Q: The target is a GAF domain-containing protein from Sporosarcina: MASQAAFNYQQQVEEIRQAMQCDFVALALVQSEERHFQIRWEFASGNLSQRFRRIILQSGKGIAGIVFKTGKPVFAPDAEKYCTKEDLYNYPIIAAEQIESFAAIPLFKYNRVKGILLAGCRKNNCMSIEKFELLKSLVAPTFGPYYSEELTRK

The starting nanobody, numbered sequentially along its chain, is: QVQLQESGGGLVQAGGSLRLSCAASGYTVSDLTVAWYRQAPGKEREFVAAILLKNFTYYADSVKGRFTISRDNAKNTVYLQMNSLKPEDTAVYYCAAYKRGSNNIFAYWGQGTQVTVSS

Predicted starting complex, target first:
């Protein structure tokens, strides 16, 4: 039986970080379990530790949970303006990786958010509007098995 | 496969100018995202500038206002115009091209060109 080449998520996360010249890139995947969803950071580049692997999120919780719930990107060129220091523990990836600016975008399969791609810097204003546009262009229109936006018919 | 060749490096005094070229072969440069990176001895490679499809441009803060990235489709070449050069701009400069496949990104790198800025 011939094997198929799989999409190399880790390599692509690394390529995005190099193309962006940012400090951190991670991909969260949405997993269906009985009666609920779990969102886990599965692949990362530039991570300070392996702590990201222990983060488990639900809809509306953390950056990935917010993107999952809304289907909309989050762009924060200054992370402190997105969340206060008192709120950082509600955003575990930001806290664990010491992120000071970031962008996170949804990835779609079956017209639902099934992945979240986050790019971050450890200095504010490093994740600029120009880098946010670059991030979106690097995954459009597709990224592996995902679409970068919802499919609509007009 | 995409092949990239940098040129235009050299020795220049502070305040001077150089234009780097990244000539592409094996693919049309208009369909590539192209970026310039630099690496000084003992330091990590750092981003300098990028030009995307539709000619959106991005610059590192350290070079904004001094460097300009551009694309010449007729010559299949991307340029980095470097003005008001400083000794801290001394580095090997690399171009990288990011080609979108059907659902993934491929990175291609040139071999680099040395830029030395003397005080």
């Amino acid at each position: 039986m011939a094997s198929q080449a799989a999409f190399n998520y880790q390599q692509q996360v690394e390529e995005i970080r190099q193309a962006m010249q940012c400090d951190f890139v991670a991909l969260a995947l949405v997993q269906s379990e009985e009666r609920h969803f779990q969102i886990r950071w599965e692949f990362a580049s530039g991570n300070l530790s392996q702590r990201f692997r222990r983060i488990i999120l639900q809809s509306g919780k953390g950056i990935a949970g917010i993107v999952f719930k809304t289907g909309k990107p989050v762009f924060a060129p200054d992370a402190e303006k997105y969340c206060t220091k008192e709120d950082l523990y509600n955003y575990p990836i930001i806290a664990a990786e010491q992120i000071e600016s970031f962008a996170a975008i949804p990835l779609f399969k079956y017209n639902r958010v099934k992945g979240i791609l986050l790019a971050g810097c450890r200095k504010n204003n490093c994740m600029s509007i120009e880098k946010f546009e670059l991030l979106k262009s690097l995954v459009a229109p597709t990224f592996g098995p995902y679409y970068s936006e919802e499919l609509t018919r007009k | 496969q995409v092949q990239l060749q940098e040129s235009g490096g050299g020795l220049v005094q502070a305040g001077g100018s150089l234009r780097l070229s990244c000539a592409a072969s094996g693919y049309t440069v208009s369909d590539l995202t192209v970026a310039w990176y630099r690496q000084a001895p003992g330091k990590e490679r750092e981003f300098v500038a990028a030009i995307l499809l539709k000619n959106f441009t991005y610059y590192a803060d350290s070079v904004k206002g001094r460097f300009t990235i551009s694309r010449d489709n007729a010559k299949n070449t991307v340029y980095l115009q470097m003005n008001s050069l400083k000794p801290e701009d001394t580095a090997v400069y690399y171009c990288a091209a990011y080609k979108r496949g059907s659902n993934n990104i491929f990175a291609y790198w040139g071999q680099g060109t040395q830029v030395t800025v003397s005080s």

A: All structures and binding changes here are computed predictions, not experimental observations.

Q: How does the first candidate, N103G, compare with the starting reference?

A: It scores below it. In the binder's CDR3 loop, N103 rests against target G144, and their backbones share a hydrogen bond. Glycine removes the side chain and adds flexibility, but the candidate cannot be placed reliably, so its contacts are unknown.

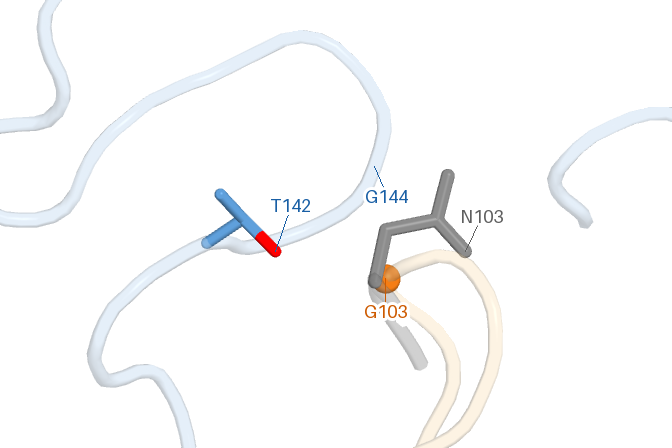
N103G near target T142 and G144, with the old side chain gray, the new residue orange and target residues blue. In every panel, a dashed line is a polar contact in that particular model; only those that persist from model to model count as bonds in the text.

Q: What about Y98F with N103T?

A: The pair is predicted to be harmful. Binder Y98, which touches target A19, loses its hydroxyl, while a branched side chain arrives beside target G144. The resulting pose is uncertain, and neither change can be blamed individually.

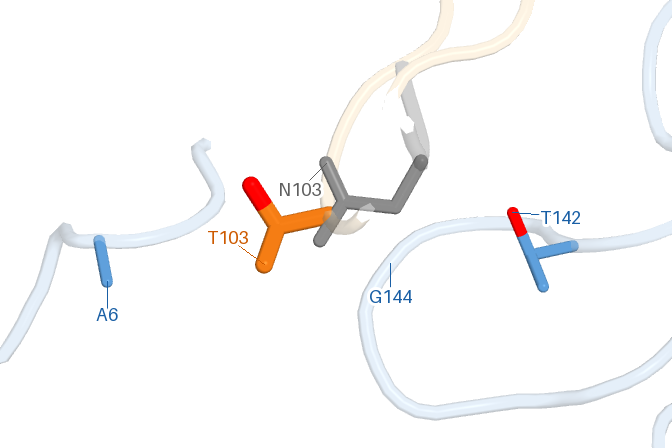
N103T with target A6, T142 and G144.

Q: And I105L?

A: This candidate is a poorer predicted binder. Binder I105, in CDR3, nestles against target helix residues I16 and L138, and its backbone hydrogen-bonds to target Q12. Leucine is similarly hydrophobic but branches differently; without a dependable pose, the cause stays open.

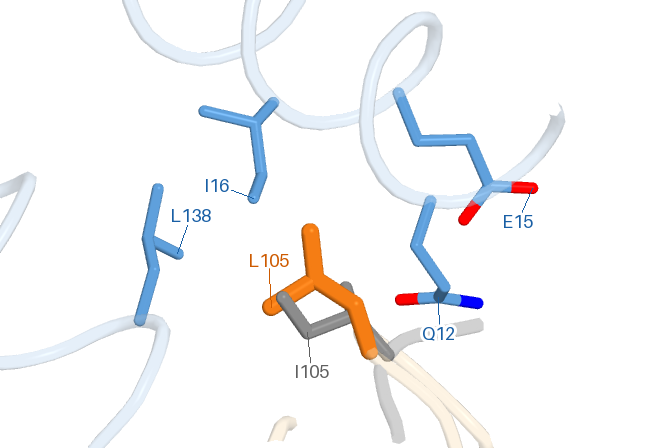
I105L among target Q12, E15, I16 and L138.

Q: What does R100W do?

A: It makes the design inferior by the score. Arginine reaches from CDR3 to a target loop, touching V139 and hydrogen-bonding to the backbone of A140 and T142. Tryptophan probably cannot reproduce those bonds, though its placement is unresolved.

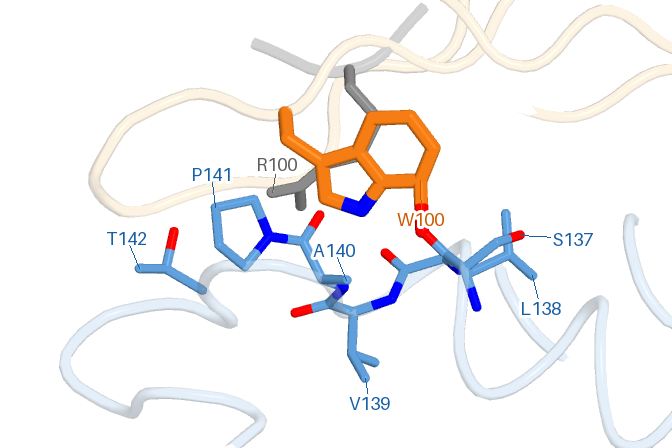
R100W beside target S137 through T142.

Q: How do F56P and N104V fare together?

A: They score below the reference. Binder F56, in CDR2, has no consistent target contact, while N104, in CDR3, leans on target F7. Proline restricts the backbone and valine removes a polar amide, but no trustworthy pose shows which matters.

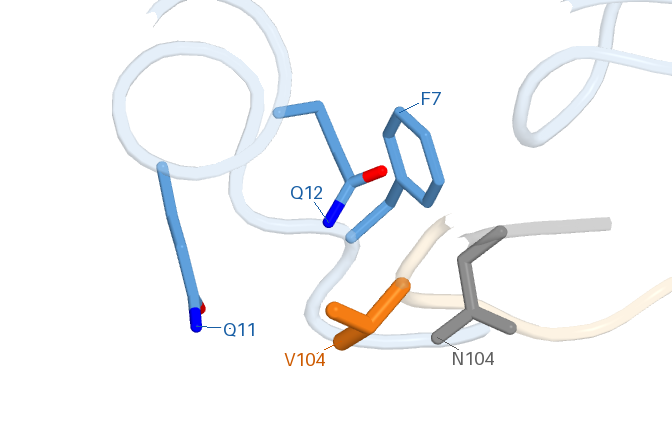
N104V near target F7, Q11 and Q12.

Q: What about N104R alone?

A: It is predicted to be harmful. A long, charged side chain replaces the compact amide against target F7. Asparagine may suit that spot better, although the new arrangement is uncertain.

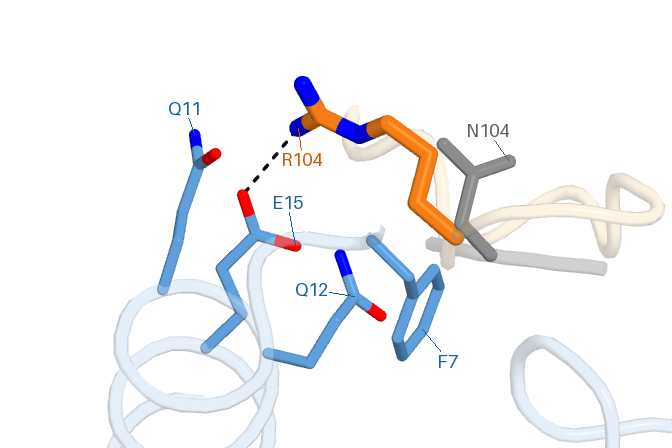
N104R with target F7, Q11, Q12 and E15.

Q: Suppose the changes are L52Y and I105V?

A: The result is a poorer predicted binder. Binder L52, in CDR2, meets target L134, so this enlarges one hydrophobic contact residue while shrinking the one against target I16 and L138. Either could spoil the fit, and no clear binding mode emerges.

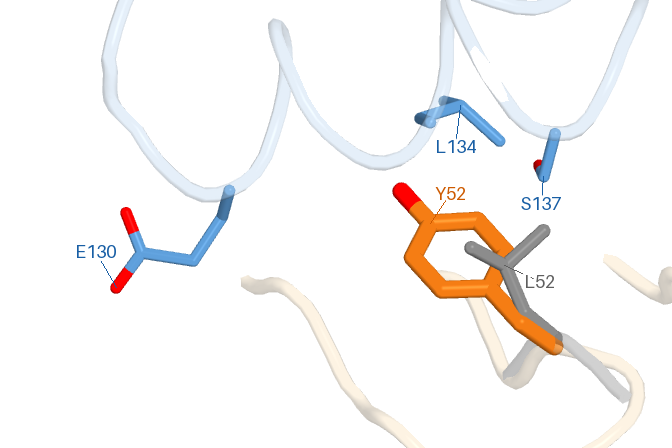
L52Y laid onto the earlier design's pose, near target E130, L134 and S137.

Q: And Y98V with I105T?

A: That candidate is inferior by the score. The binder gives up an aromatic ring against target A19 and puts a smaller, polar residue where isoleucine meets target I16 and L138. Lost hydrophobic packing is plausible, but the new contacts are undetermined.

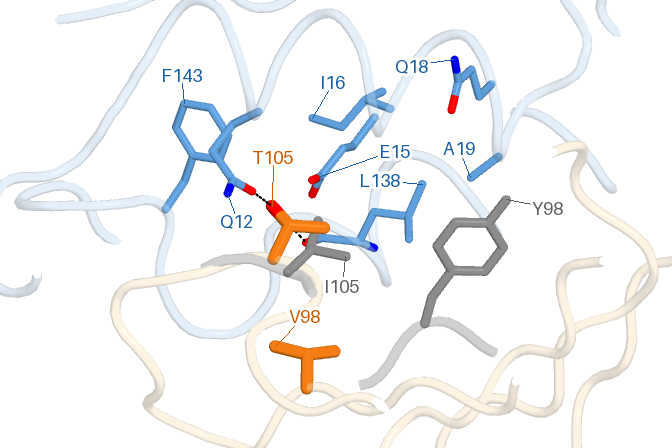
I105T and Y98V with target residues including I16, A19 and L138.

Q: What happens with N103Y and A107Y?

A: The combination scores below the reference. Both put large rings into CDR3, one at the contact with target G144, the other where alanine only grazes target E15. Crowding is possible, though the pose is too doubtful to tell.

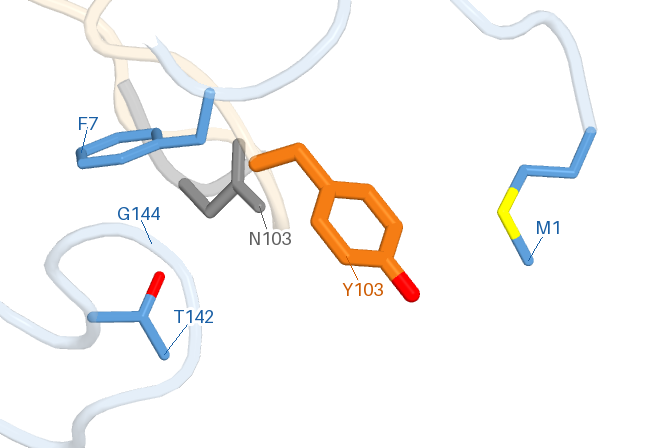
N103Y near target M1, F7, T142 and G144.

Q: How about R100V with A107H?

A: Together they are predicted to be harmful. Valine's side chain cannot make arginine's hydrogen bonds to target A140 and T142, and histidine adds bulk near target E15. The complex is poorly defined, and their effects cannot be separated.

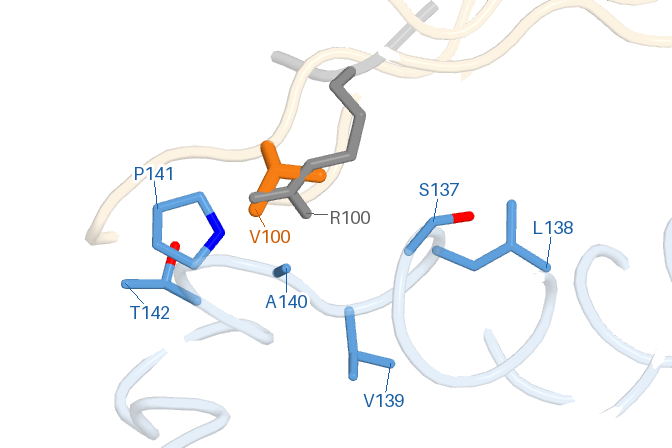
R100V alongside target S137 through T142.

Q: And R100L by itself?

A: It gives a poorer predicted binder. Leucine could in principle touch target V139, but its side chain donates no hydrogen bonds. Although the pose is unsettled, this suggests that the target loop needs arginine's polar tip.

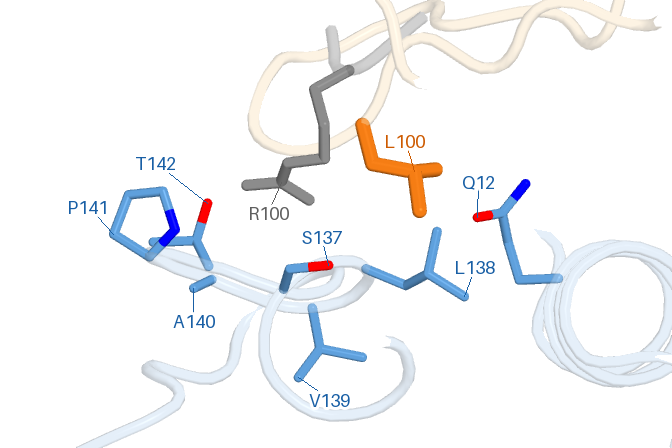
R100L overlaid on the earlier design's pose, with target Q12 and S137 through T142.

Q: What comes of R100I plus I105T?

A: By the score, it is inferior. The changes remove both the group that bonds to the target loop and some hydrophobic surface facing target I16 and L138. Either loss might matter; the candidate has no reliable placement.

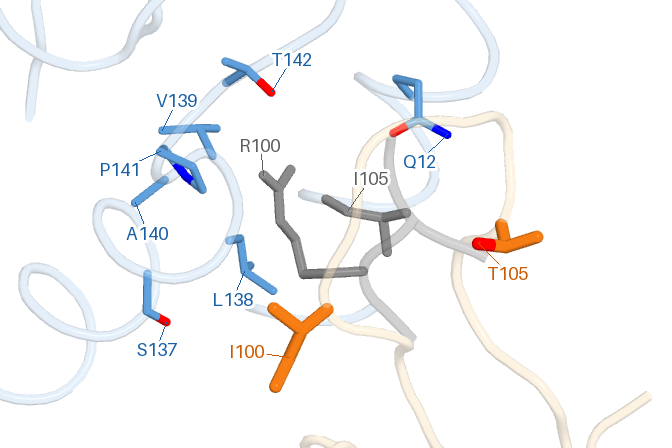
R100I and I105T laid onto the earlier design's pose, near target Q12 and S137 through T142.

Q: Where does I105R land?

A: It scores below the reference. Isoleucine's packing partners, target I16 and L138, are nonpolar and would probably accommodate a long, charged side chain poorly. Where the arginine ends up is unclear.

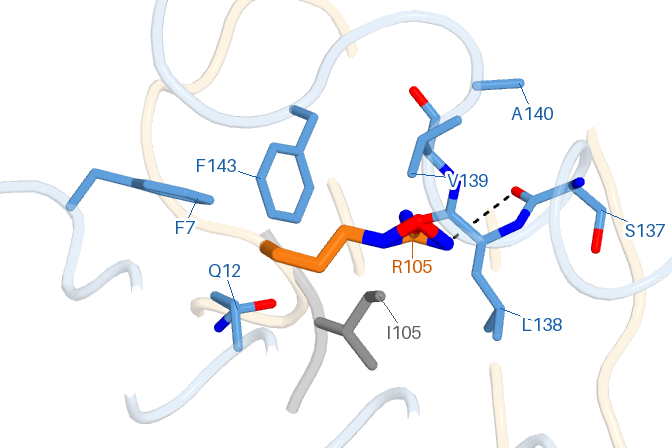
I105R with target residues including F7, Q12, L138 and F143.

Q: What about T57R with I105L?

A: This is a poorer predicted binder, so the starting design remains the reference. Binder T57, in CDR2, only brushes target E130. Arginine could pair with that acid, but no dependable pose supports this, and I105L already scores lower alone in this background.

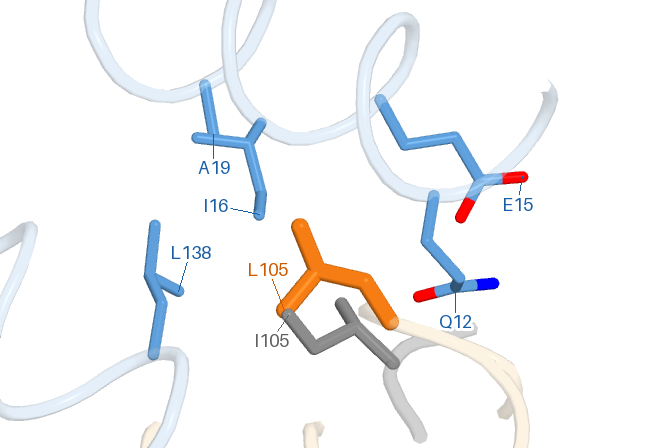
I105L beside target Q12, E15, I16, A19 and L138.

Q: And F56K with N103G?

A: The pair is predicted to be helpful, and both changes enter the new reference. Binder G103 keeps the backbone hydrogen bond to target G144 but loses the packing, while K56, like the phenylalanine, makes no persistent contact. Elsewhere, binder L52 gains contact with target S137, and framework K64 forms a salt bridge with target E130.

Since N103G alone scores lower, F56K makes the difference in this pairing. A positive charge may suit the target's acidic helix, but the changed residues' own contacts do not explain the gain.

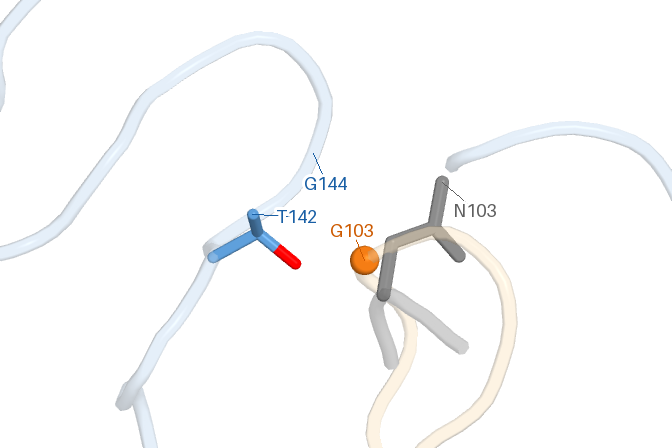
N103G next to target T142 and G144.

Q: How do Y98M and N104V compare with that reference?

A: They score below it. Binder Y98 lies against target A19 and L138 in the reference, whereas methionine only skims L138. Valine keeps binder N104's contact with target F7 but loses target Q12.

The binder also shifts. Its framework Y37 loses a hydrogen bond to target A19 and packing against A19 and Q21. New contacts, from binder F47, Y58 and G101 to target A19, L134 and T142 respectively, apparently do not compensate. Neither change is isolated here.

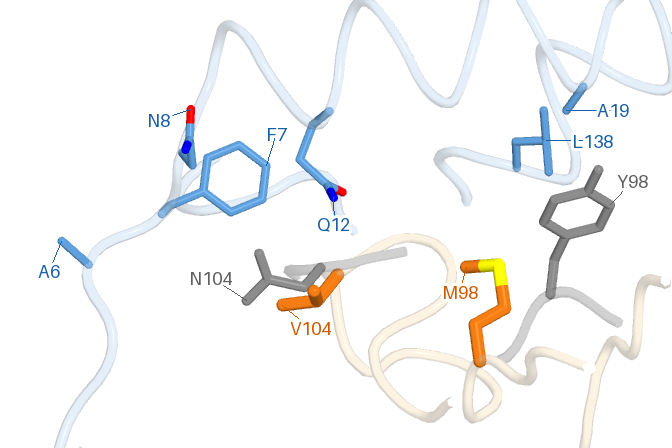
N104V and Y98M with target residues including F7, Q12, A19 and L138.

Q: What does Y58L do?

A: It yields a far better predicted binder and is carried into the reference. In CDR2, tyrosine lies against target E130 and E133; leucine keeps both contacts and adds target L134. Binder K56 now forms a salt bridge with target E133, and framework R45 hydrogen-bonds to target Q18. The smaller aliphatic side chain probably fits this helix more snugly, letting other residues engage.

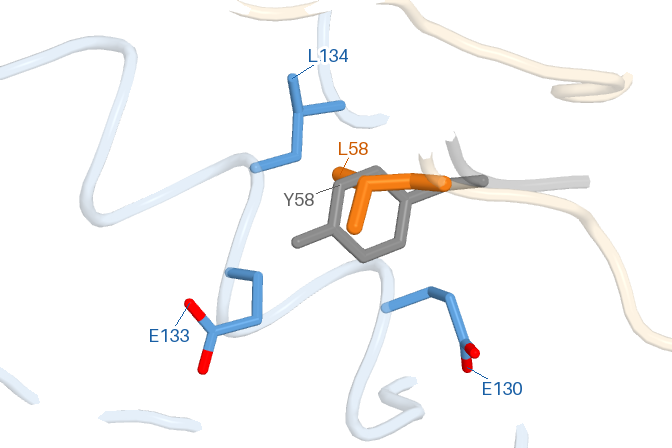
Y58L against target E130, E133 and L134.

Q: And I105L on this reference?

A: It scores about level and is not kept. Leucine preserves the backbone hydrogen bond to target Q12 and the packing against L138, but loses target I16, while binder R100 loses its bond to target A140. The change is predicted to be harmless here yet harmful in the starting design, perhaps because the added contacts elsewhere make the interface more tolerant.

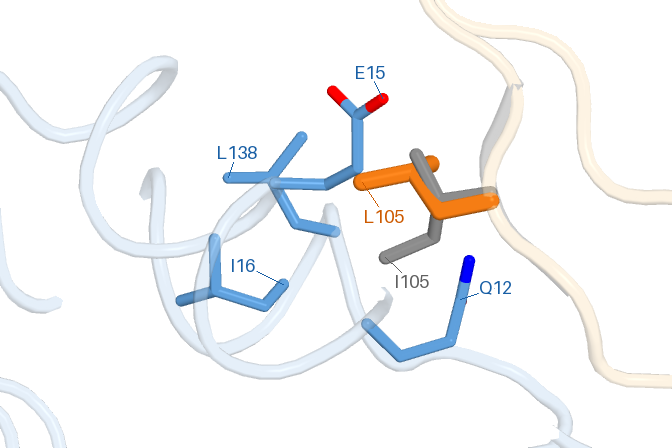
I105L with target Q12, E15, I16 and L138.

Q: Which design is best overall?

A: The one carrying F56K, Y58L and N103G, which scores far above the start and has a confidently modelled interface: QVQLQESGGGLVQAGGSLRLSCAASGYTVSDLTVAWYRQAPGKEREFVAAILLKNKTLYADSVKGRFTISRDNAKNTVYLQMNSLKPEDTAVYYCAAYKRGSGNIFAYWGQGTQVTVSS

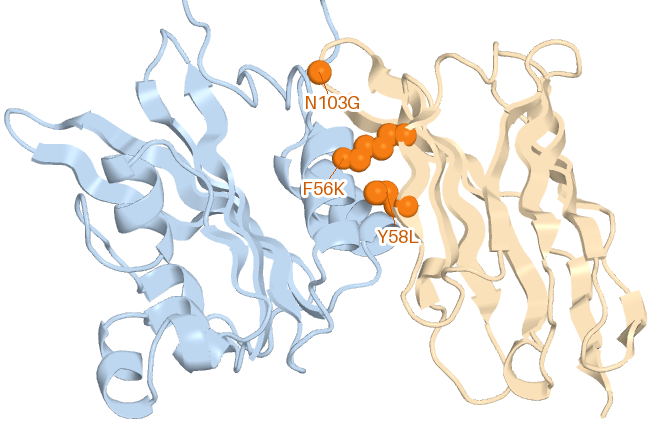
The whole final complex, with the target pale blue, the binder pale orange and side chains that differ from the start as orange spheres.

Q: What does this target want from a binder?

A: In CDR2, the predictions favor leucine at 58 against the target helix bearing E130, E133 and L134, with binder L52 beside target S137. Lysines complement that helix's acids, binder K56 pairing with E133 and framework K64 with E130.

In CDR3, they favor arginine at 100 for hydrogen bonds to the backbone of target L138, A140 and T142, and an aliphatic residue at 105, preferably isoleucine, against target I16 and L138. Binder Y98 covers target A19 and L138, and binder N104 meets target F7 and Q12. Position 103 bonds through its backbone to target G144, with glycine favored only alongside K56. Framework Y37, R45 and F47 add contacts to target Q18, A19, Q21 and L134.

The predictions argue against hydrophobic replacements at binder position 100 and arginine at 104 or 105. Replacing Y98, shrinking I105 or enlarging A107 in the binder also looks unfavorable, though that evidence comes only from paired changes.